# Antibody variants against a Flavobacteriaceae WYL domain-containing protein

The target is a WYL domain-containing protein from Flavobacteriaceae.

Target sequence, possibly a single domain: MHRNLFIRSINEKLIIKLTFNSIEKGILTRNCIPFDFGPSRRFRDKSQRYHFLVLDGASGRHNLSILPIQIVKIELTEKHFSPSDFIKWKPNWFIKRNWGVYS

Starting antibody Fv, numbered sequentially along each chain: VH: EVQLLESGGGLVQPGGSLRLSCAASGFTFSSYDMSWVRQAPGKGLEWVSSISAISGYTYYADSVKGRFTISRDNSKNTLYLQMNSLRAEDTAVYYCARETLPTADSKTTDAVWGQGTTVTVSS VL: QAVLTQPASLSASPGASASLTCTLRSGINVGIFSIYWYQQKPGSPPQYLLRYRSDSVKQQGSGVPSRFSGSKDASANAGILLISGLQSEDEADYYCMIYHSLRQVFGGGTKLTVL

Modelled complex:
């Protein structure tokens, strides 16, 4: 369920409302750009994680990498992002997508 | 019935400030993203700013960024636009708008616009 | 190049159909966007008509007659507002809008004259 919505939001370039269980703060809801699913160098266990850019964090935009079990709900919005709004490096994605020069 | 009522417009000199208010009723204000859209005399619609329902995240048009501040008070069902360093090109009718409640799959709601409040920036 | 382009004016006869186009800039593919449409009569605020993403993902505004409908022309990279059975009260300015790069982007508007 969550995986299908996540992949759709990447393909359609949609901002999502993500409700998730933060280890430090409990249940939170945030506006996010979804961008990948795979392991993160930040975590030694190489676990598969969903990666988001949180738009409305208290200190501004920041990356969020969470385990599938931490996702409570994904809601698609009608608001689109452009990959050029946040990509500053040549991407190496785990999930295939058609983002033109940012694929 | 959903209603949006703008106020606070008027005549102001260049460099001056105004604060617009938008009183909302007939819906759960805290559930909706809200926006300001303006229309200069004889011109089309220009989006100015939006504020999200969740956490109050704000977005601005490049033409107003750094000069205008959108805010909301959910306890008073009111949207605000603080306009500083006003310029002649800011002269317009300013509309308060409720954005749709976007779900991709099912029930959405209408976008709703207020009647507008007129801002005139003139020497 | 503007993100959305609309013809400045269009004329049609009562009872005919009008097809109002909203063309997206090259590099922005119409296929994934919801196209929002608004009607504005002189001296009045804009009113929401409808949004269209696809035949399965669309919404008619409350009280908007079924003779107003949305579609897309993929080959022209455009959203389309179709008004059938034109009536004199349909004479108005029509704006399209998309959410793009975290912003609302409006077209320049089309003045529809019913003669």
């Amino acid at each position: 369920m969550h995986r299908n919505l996540f992949i759709r939001s990447i393909n359609e370039k949609l901002i999502i409302k993500l409700t998730f269980n933060s280890i430090e703060k409990g249940i939170l809801t945030r506006n996010c750009i979804p961008f990948d699913f795979g392991p993160s160098r930040r975590f030694r266990d190489k676990s598969q994680r969903y990666h988001f850019l949180v738009l409305d964090g208290a200190s501004g935009r920041h990356n969020l990498s969470i385990l599938p079990i931490q996702i409570v709900k994904i809601e698609l919005t009608e608001k689109h992002f452009s990959p050029s709004d946040f990509i500053k490096w040549k991407p190496n994605w785990f999930i295939k997508r058609n983002w033109g020069v940012y694929s | 019935e959903v209603q949006l009522l703008e106020s606070g417009g008027g005549l102001v000199q260049p460099g001056g400030s105004l604060r617009l208010s938008c009183a909302a009723s007939g819906f759960t204000f805290s559930s909706y993203d809200m926006s300001w859209v303006r229309q200069a005399p004889g011109k089309g619609l220009e989006w100015v700013s939006s504020i999200s329902a969740i956490s109050g995240y704000t977005y601005y048009a490049d033409s107003v960024k750094g000069r205008f501040t959108i805010s909301r008070d959910n306890s008073k069902n009111t949207l605000y636009l603080q306009m500083n360093s006003l310029r002649a090109e800011d002269t317009a009718v300013y509309y308060c708008a409720r954005e749709t409640l976007p779900t991709a799959d099912s029930k959405t709601t209408d976008a709703v616009w207020g009647q507008g409040t007129t801002v005139t920036v003139s020497s | 190049q503007a993100v959305l382009t609309q013809p400045a004016s269009l004329s049609a006869s009562p009872g005919a159909s009008a097809s109002l186009t909203c063309t997206l800039r090259s590099g922005i593919n119409v296929g994934i966007f919801s196209i929002y449409w608004y009607q504005q009569k002189p001296g009045s605020p804009p009113q929401y008509l409808l949004r269209y993403r696809s035949d399965s993902v669309k919404q008619q505004g409350s009280g908007v007659p079924s003779r107003f409908s949305g579609s897309k022309d993929a080959s022209a990279n455009a959203g389309i507002l179709l008004i059938s059975g034109l009536q004199s009260e349909d004479e108005a300015d029509y704006y399209c809008m998309i959410y793009h790069s975290l912003r609302q982007v409006f077209g320049g508007g089309t003045k529809l004259t019913v003669l």

Nothing here is measured in a laboratory: every structure is a prediction, and every effect is judged by computation.

## 1. Heavy-chain leucine 101 to asparagine

Heavy-chain Leu101, in CDR-H3, makes no lasting contact with the target. With this swap, the antibody is predicted to bind more readily than the starting Fv, and the mutant becomes the working design.

Asn101 has no steady partner either, but light-chain Arg51 now rests against target Glu78. The benefit may be indirect, perhaps through loop shape.

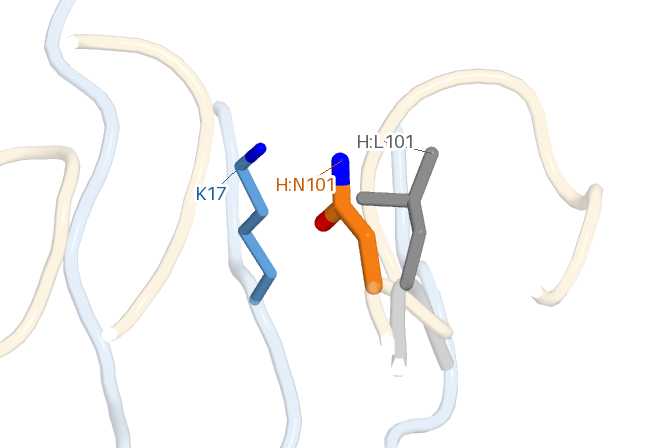
Heavy-chain leucine 101 to asparagine, with the old side chain gray, the new one orange and target Lys17 blue. In every panel, a dashed line is a polar contact in that particular model; some don't hold up in repeat predictions, and the text doesn't count them.

## 2. Heavy-chain isoleucine 54 to glutamate and light-chain tyrosine 99 to leucine

Heavy-chain Ile54, in CDR-H2, lies against target Lys17, and light-chain Tyr99, in CDR-L3, against target Glu78 and Lys79. The mutant's predicted affinity is far lower than the working design's, and both swaps are dropped.

The antibody can no longer be placed reliably on the target. Either swap could remove useful packing, but their effects cannot be separated.

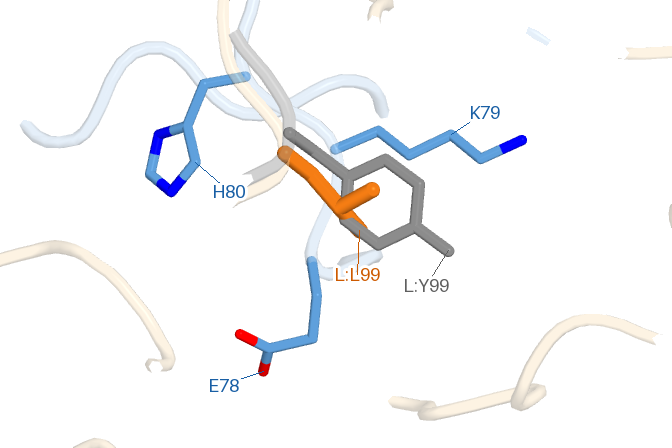
Light-chain tyrosine 99 to leucine, with target Glu78, Lys79 and His80.

## 3. Light-chain tyrosine 99 to aspartate

Light-chain Tyr99, which packs against target Glu78 and Lys79, now changes alone. Next to the working design, this mutant is predicted to bind worse and is set aside.

Asp99 keeps only the Lys79 contact. Light-chain Ile32 also loses a backbone hydrogen bond to target His80, and light-chain Arg51 its packing against Glu78. A short carboxylate probably covers this surface less well than an aromatic ring and may repel Glu78.

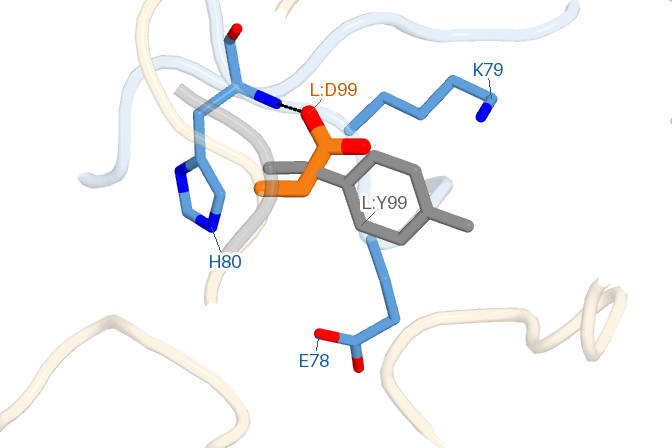
Light-chain tyrosine 99 to aspartate, with target Glu78, Lys79 and His80.

## 4. Heavy-chain threonine 103 to alanine

Heavy-chain Thr103, in CDR-H3, only grazes target Lys17, Glu75 and Leu76. Carrying alanine, the antibody is expected to bind about as before, so the working design stands.

Ala103 holds no steady contact, and light-chain Arg51 stops packing against target Glu78. Neither that packing nor the threonine side chain appears essential.

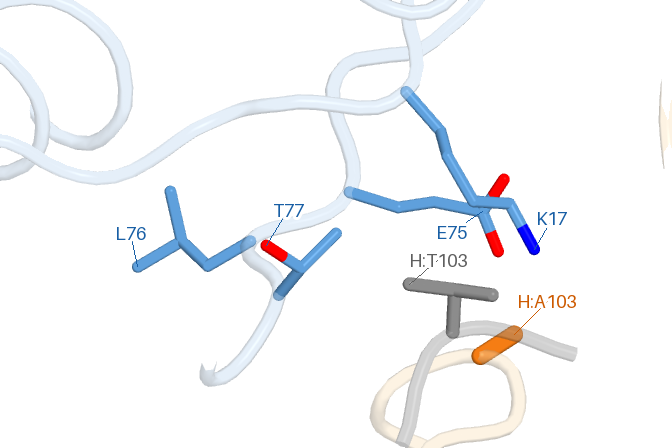
Heavy-chain threonine 103 to alanine, with target Lys17, Glu75, Leu76 and Thr77.

## 5. Heavy-chain threonine 103 to histidine and light-chain valine 57 to arginine

Heavy-chain Thr103 brushes target Lys17, Glu75 and Leu76, while light-chain Val57, in CDR-L2, just reaches target Glu78. Computed affinity is lower than the working design's, and neither swap is kept.

His103 packs and hydrogen-bonds with target Glu75, but Arg57 sits near target Arg8, and light-chain Arg51 loses its packing against Glu78. Repulsion between Arg57 and Arg8 may outweigh the new bond, although neither swap is tested alone.

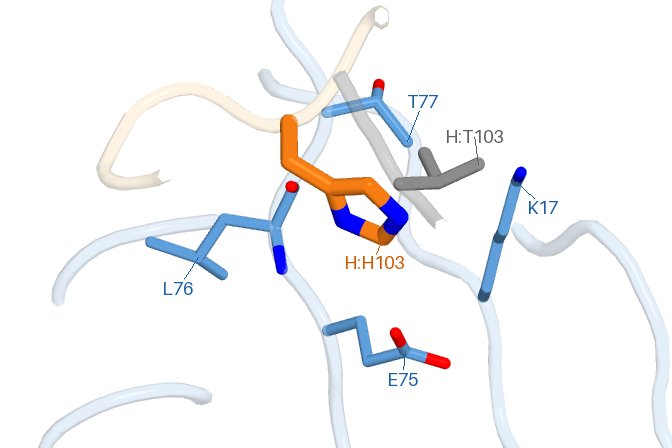
Heavy-chain threonine 103 to histidine, with target Lys17, Glu75, Leu76 and Thr77.

## 6. Light-chain arginine 53 to histidine and leucine 102 to asparagine

Light-chain Arg53, in CDR-L2, forms a salt bridge with target Glu12 while lying near target Arg8. Light-chain Leu102, in CDR-L3, nestles against target Ile15 and Phe81 and shares a backbone hydrogen bond with His80. Beside the working design, the mutant is predicted to bind far worse and is discarded.

No dependable binding arrangement emerges. Plausibly, the mostly neutral histidine weakens the salt bridge, the polar asparagine suits the hydrophobic patch poorly, or both.

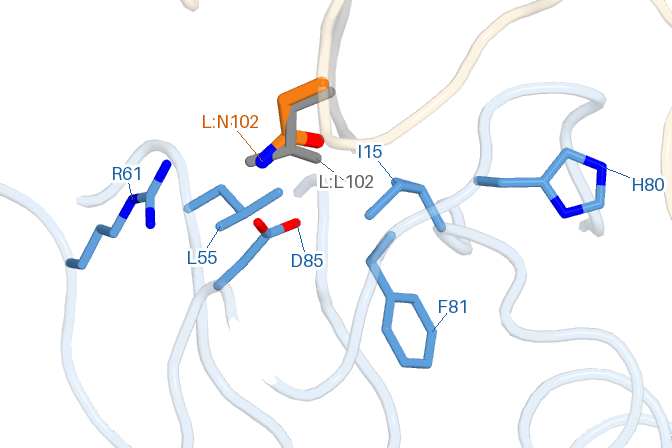
Light-chain leucine 102 to asparagine, overlaid on the working design's pose, with target residues including Ile15, His80 and Phe81.

## 7. Light-chain histidine 100 to aspartate

Light-chain His100, in CDR-L3, makes only glancing contact with target His80 and Ser82. With aspartate there, the antibody is predicted to bind far less readily, so the working design keeps histidine.

The mutant's position on the target is uncertain. Such light contacts do not explain so large a loss; His100 may instead support the loop that presents its neighbours.

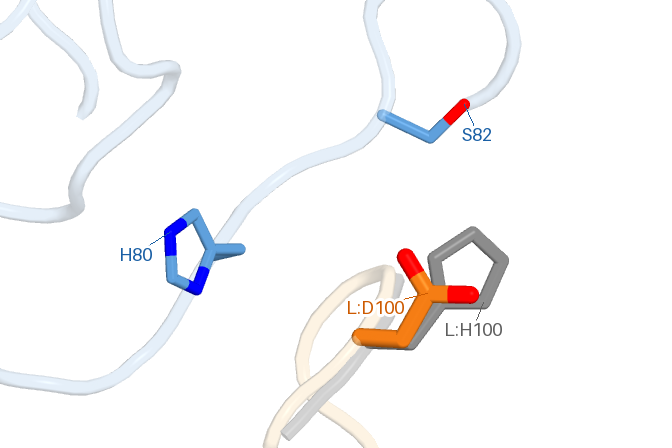
Light-chain histidine 100 to aspartate, with target His80 and Ser82.

## 8. Heavy-chain serine 52 to asparagine and light-chain arginine 51 to lysine

Heavy-chain Ser52, in CDR-H2, skims target Asn31. Light-chain Arg51, in the framework, both packs and forms a salt bridge with target Glu78. Modelled affinity falls below the working design's, and the pair is dropped.

Asn52 lightly touches target Asn31 and Asp56, and Lys51 keeps the salt bridge without the packing. Heavy-chain Pro102 gains a backbone hydrogen bond with Glu78. Arginine's broad guanidinium may suit Glu78 better, but Asn52 could equally be responsible.

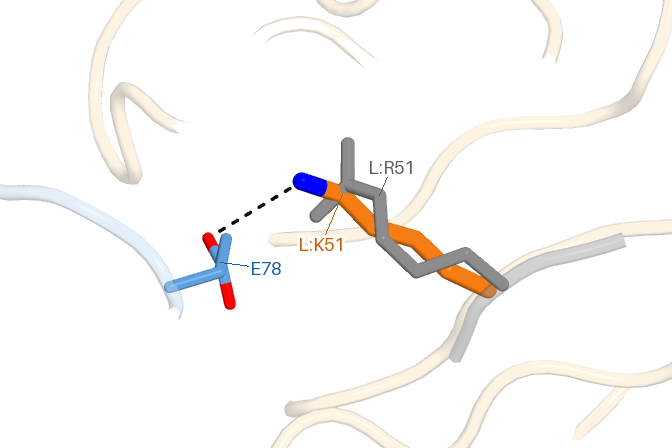
Light-chain arginine 51 to lysine, with target Glu78.

## 9. Light-chain histidine 100 to glutamine

Light-chain His100, marginally in contact with target His80 and Ser82, is exchanged for a neutral amide. Relative to the working design, the mutant is expected to bind far worse and is not retained.

No trustworthy placement is found. Since glutamine is also costly, charge alone is unlikely to explain the aspartate result, and the loop may need the imidazole ring itself.

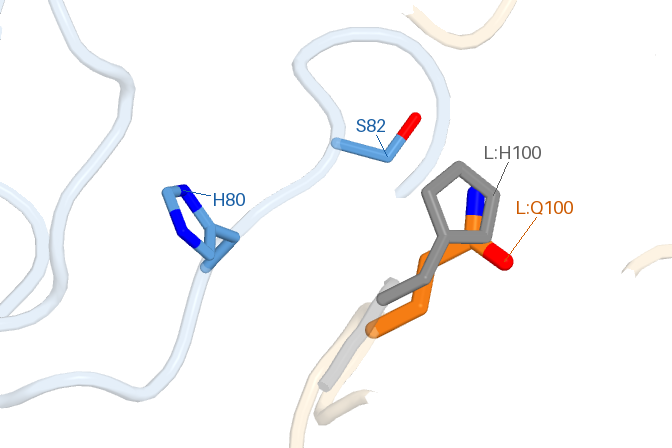
Light-chain histidine 100 to glutamine, with target His80 and Ser82.

## 10. Heavy-chain alanine 104 to valine and light-chain phenylalanine 33 to tyrosine

Heavy-chain Ala104, in CDR-H3, has no consistent target contact, and light-chain Phe33, in CDR-L1, leans on target His80. With both swaps, the antibody is predicted to bind more readily and becomes the working design.

Val104 packs against target Leu76, Thr77 and Glu78 and forms a backbone hydrogen bond with Leu76. Tyr33 preserves the His80 contact. The added contacts may help, but the gain cannot be assigned to either swap.

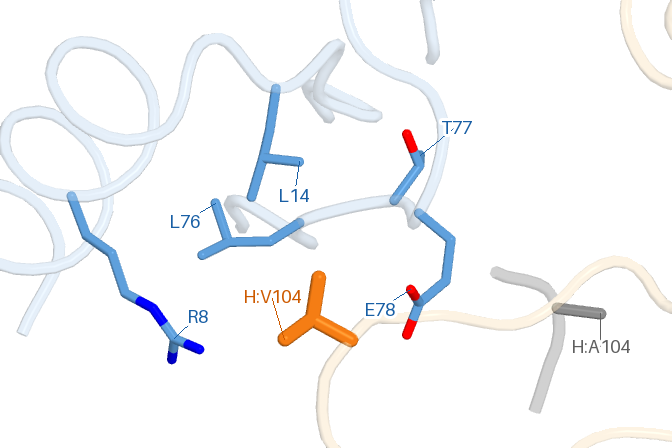
Heavy-chain alanine 104 to valine, with the previous antibody overlaid on the new pose and target residues including Leu76, Thr77 and Glu78.

## 11. Light-chain serine 101 to leucine

Light-chain Ser101, in CDR-L3, hydrogen-bonds to target Ser82 and Asp85 and pairs its backbone with that of His80. Predicted affinity is far lower than the working design's, so serine stays.

The complex cannot be modelled with confidence. Leucine lacks a hydroxyl for hydrogen bonding, and its bulk probably disrupts the close backbone pairing.

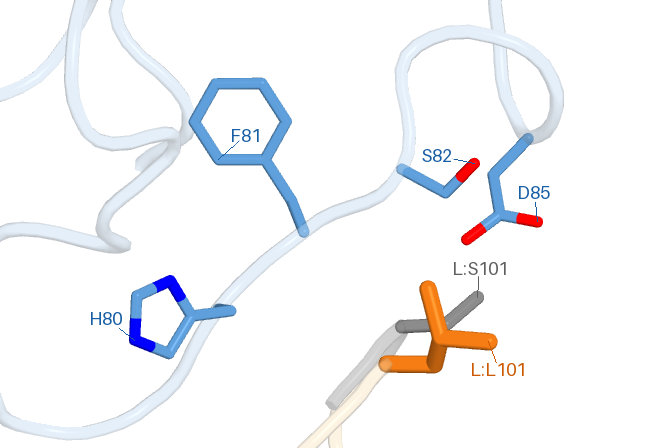
Light-chain serine 101 to leucine, with target His80, Phe81, Ser82 and Asp85.

## 12. Heavy-chain serine 55 to aspartate

Heavy-chain Ser55, in CDR-H2, packs and hydrogen-bonds with target Asp56. Compared with the working design, the mutant is predicted to bind better and takes its place.

Asp55 instead hydrogen-bonds to target Asn31, rests against Leu55 and forms a backbone hydrogen bond with Gly57. Heavy-chain Tyr57 gains packing against target Gly60 and Arg61. Although an acid might be repelled by Asp56, it finds other partners, apparently seating CDR-H2 more fully against this target loop.

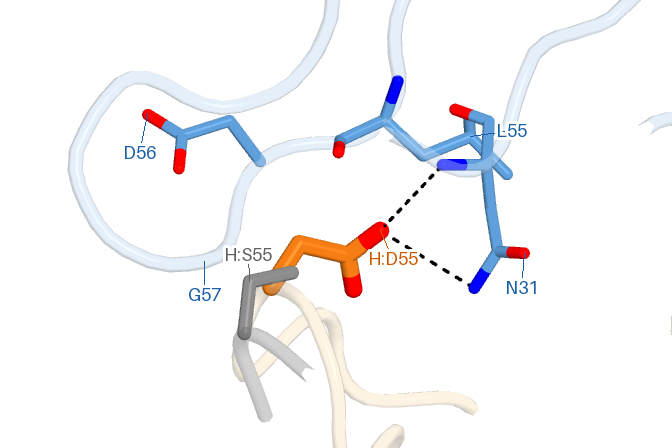
Heavy-chain serine 55 to aspartate, with target Asn31, Leu55, Asp56 and Gly57.

## 13. Heavy-chain threonine 103 to proline

Heavy-chain Thr103 now lightly contacts target Glu75, Leu76 and Thr77. With proline, the antibody is expected to bind much as before, and the working design is unchanged.

Pro103 only grazes Leu76. As with alanine, the position seems tolerant because its side chain contributes little.

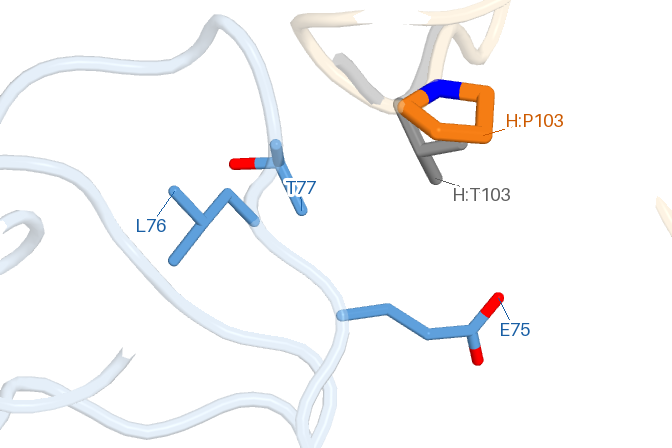
Heavy-chain threonine 103 to proline, with target Glu75, Leu76 and Thr77.

## 14. Heavy-chain valine 104 to alanine and light-chain serine 34 to histidine

Heavy-chain Val104 packs against target Leu76 and hydrogen-bonds with its backbone. Light-chain Ser34, in CDR-L1, packs and hydrogen-bonds with target Glu78. Computed affinity is higher than the working design's, and both swaps are adopted.

Ala104 has no lasting contact, while His34 lies against Glu78 without the hydrogen bond. Heavy-chain Tyr57 gains a hydrogen bond to target Arg61. Histidine may cover Glu78 more fully, but the contacts do not clearly explain the gain, and neither swap is isolated.

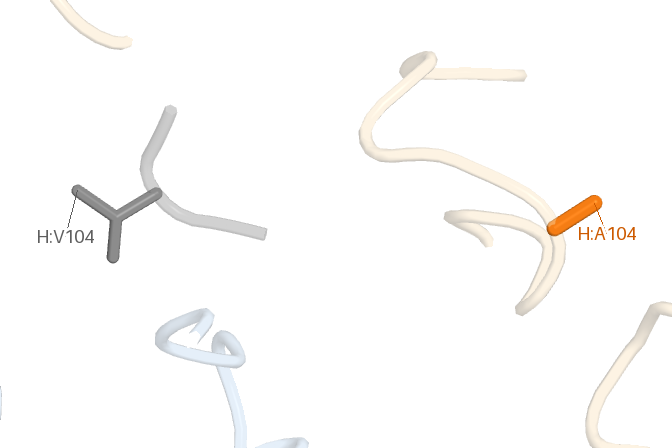
Heavy-chain valine 104 to alanine, with the previous antibody overlaid on the new pose and no target residue near enough to draw.

## The final design

Mutant 14 is the best overall and is predicted to bind far better than the starting Fv. It carries heavy-chain Asn101 and Asp55 and light-chain Tyr33 and His34, with heavy-chain position 104 back at alanine.

Final sequence: VH: EVQLLESGGGLVQPGGSLRLSCAASGFTFSSYDMSWVRQAPGKGLEWVSSISAIDGYTYYADSVKGRFTISRDNSKNTLYLQMNSLRAEDTAVYYCARETNPTADSKTTDAVWGQGTTVTVSS VL: QAVLTQPASLSASPGASASLTCTLRSGINVGIYHIYWYQQKPGSPPQYLLRYRSDSVKQQGSGVPSRFSGSKDASANAGILLISGLQSEDEADYYCMIYHSLRQVFGGGTKLTVL

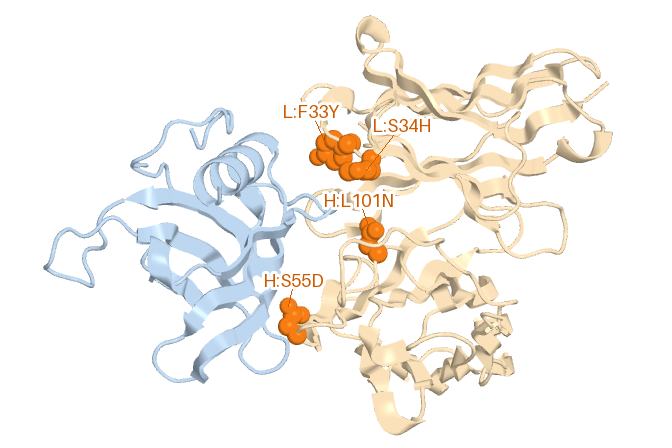
The final complex, with the target pale blue, the antibody pale orange and side chains that differ from the start as orange spheres.

## What the target wants from a binder

The predictions favor a binder that surrounds the target loop from Glu78 to Ser82. Complementary charges meet it: heavy-chain Asp33 and Glu99 pair with target Lys79, and light-chain Arg51 with target Glu78. Light-chain Arg53 adds a salt bridge to target Glu12, while rings at light-chain positions 33 and 34 cover target His80 and Glu78.

CDR-L3 appears least forgiving. There the predictions favor an aromatic residue at light-chain position 99, histidine at 100, a small hydroxyl side chain at 101 and, on evidence from a paired swap, a hydrophobic residue at 102 against target Ile15 and Phe81.

On the heavy chain, they favor Asp55 and aromatic Tyr57 along target residues 55 to 61, probably a nonpolar residue at 54 against target Lys17, and asparagine over leucine at 101. Heavy-chain position 103 tolerates alanine or proline, and the contacts of Val104 appear dispensable.

They disfavor an acid at light-chain position 99, aspartate or glutamine at 100, hydrophobic bulk at 101 and, less certainly, added positive charge near target Arg8.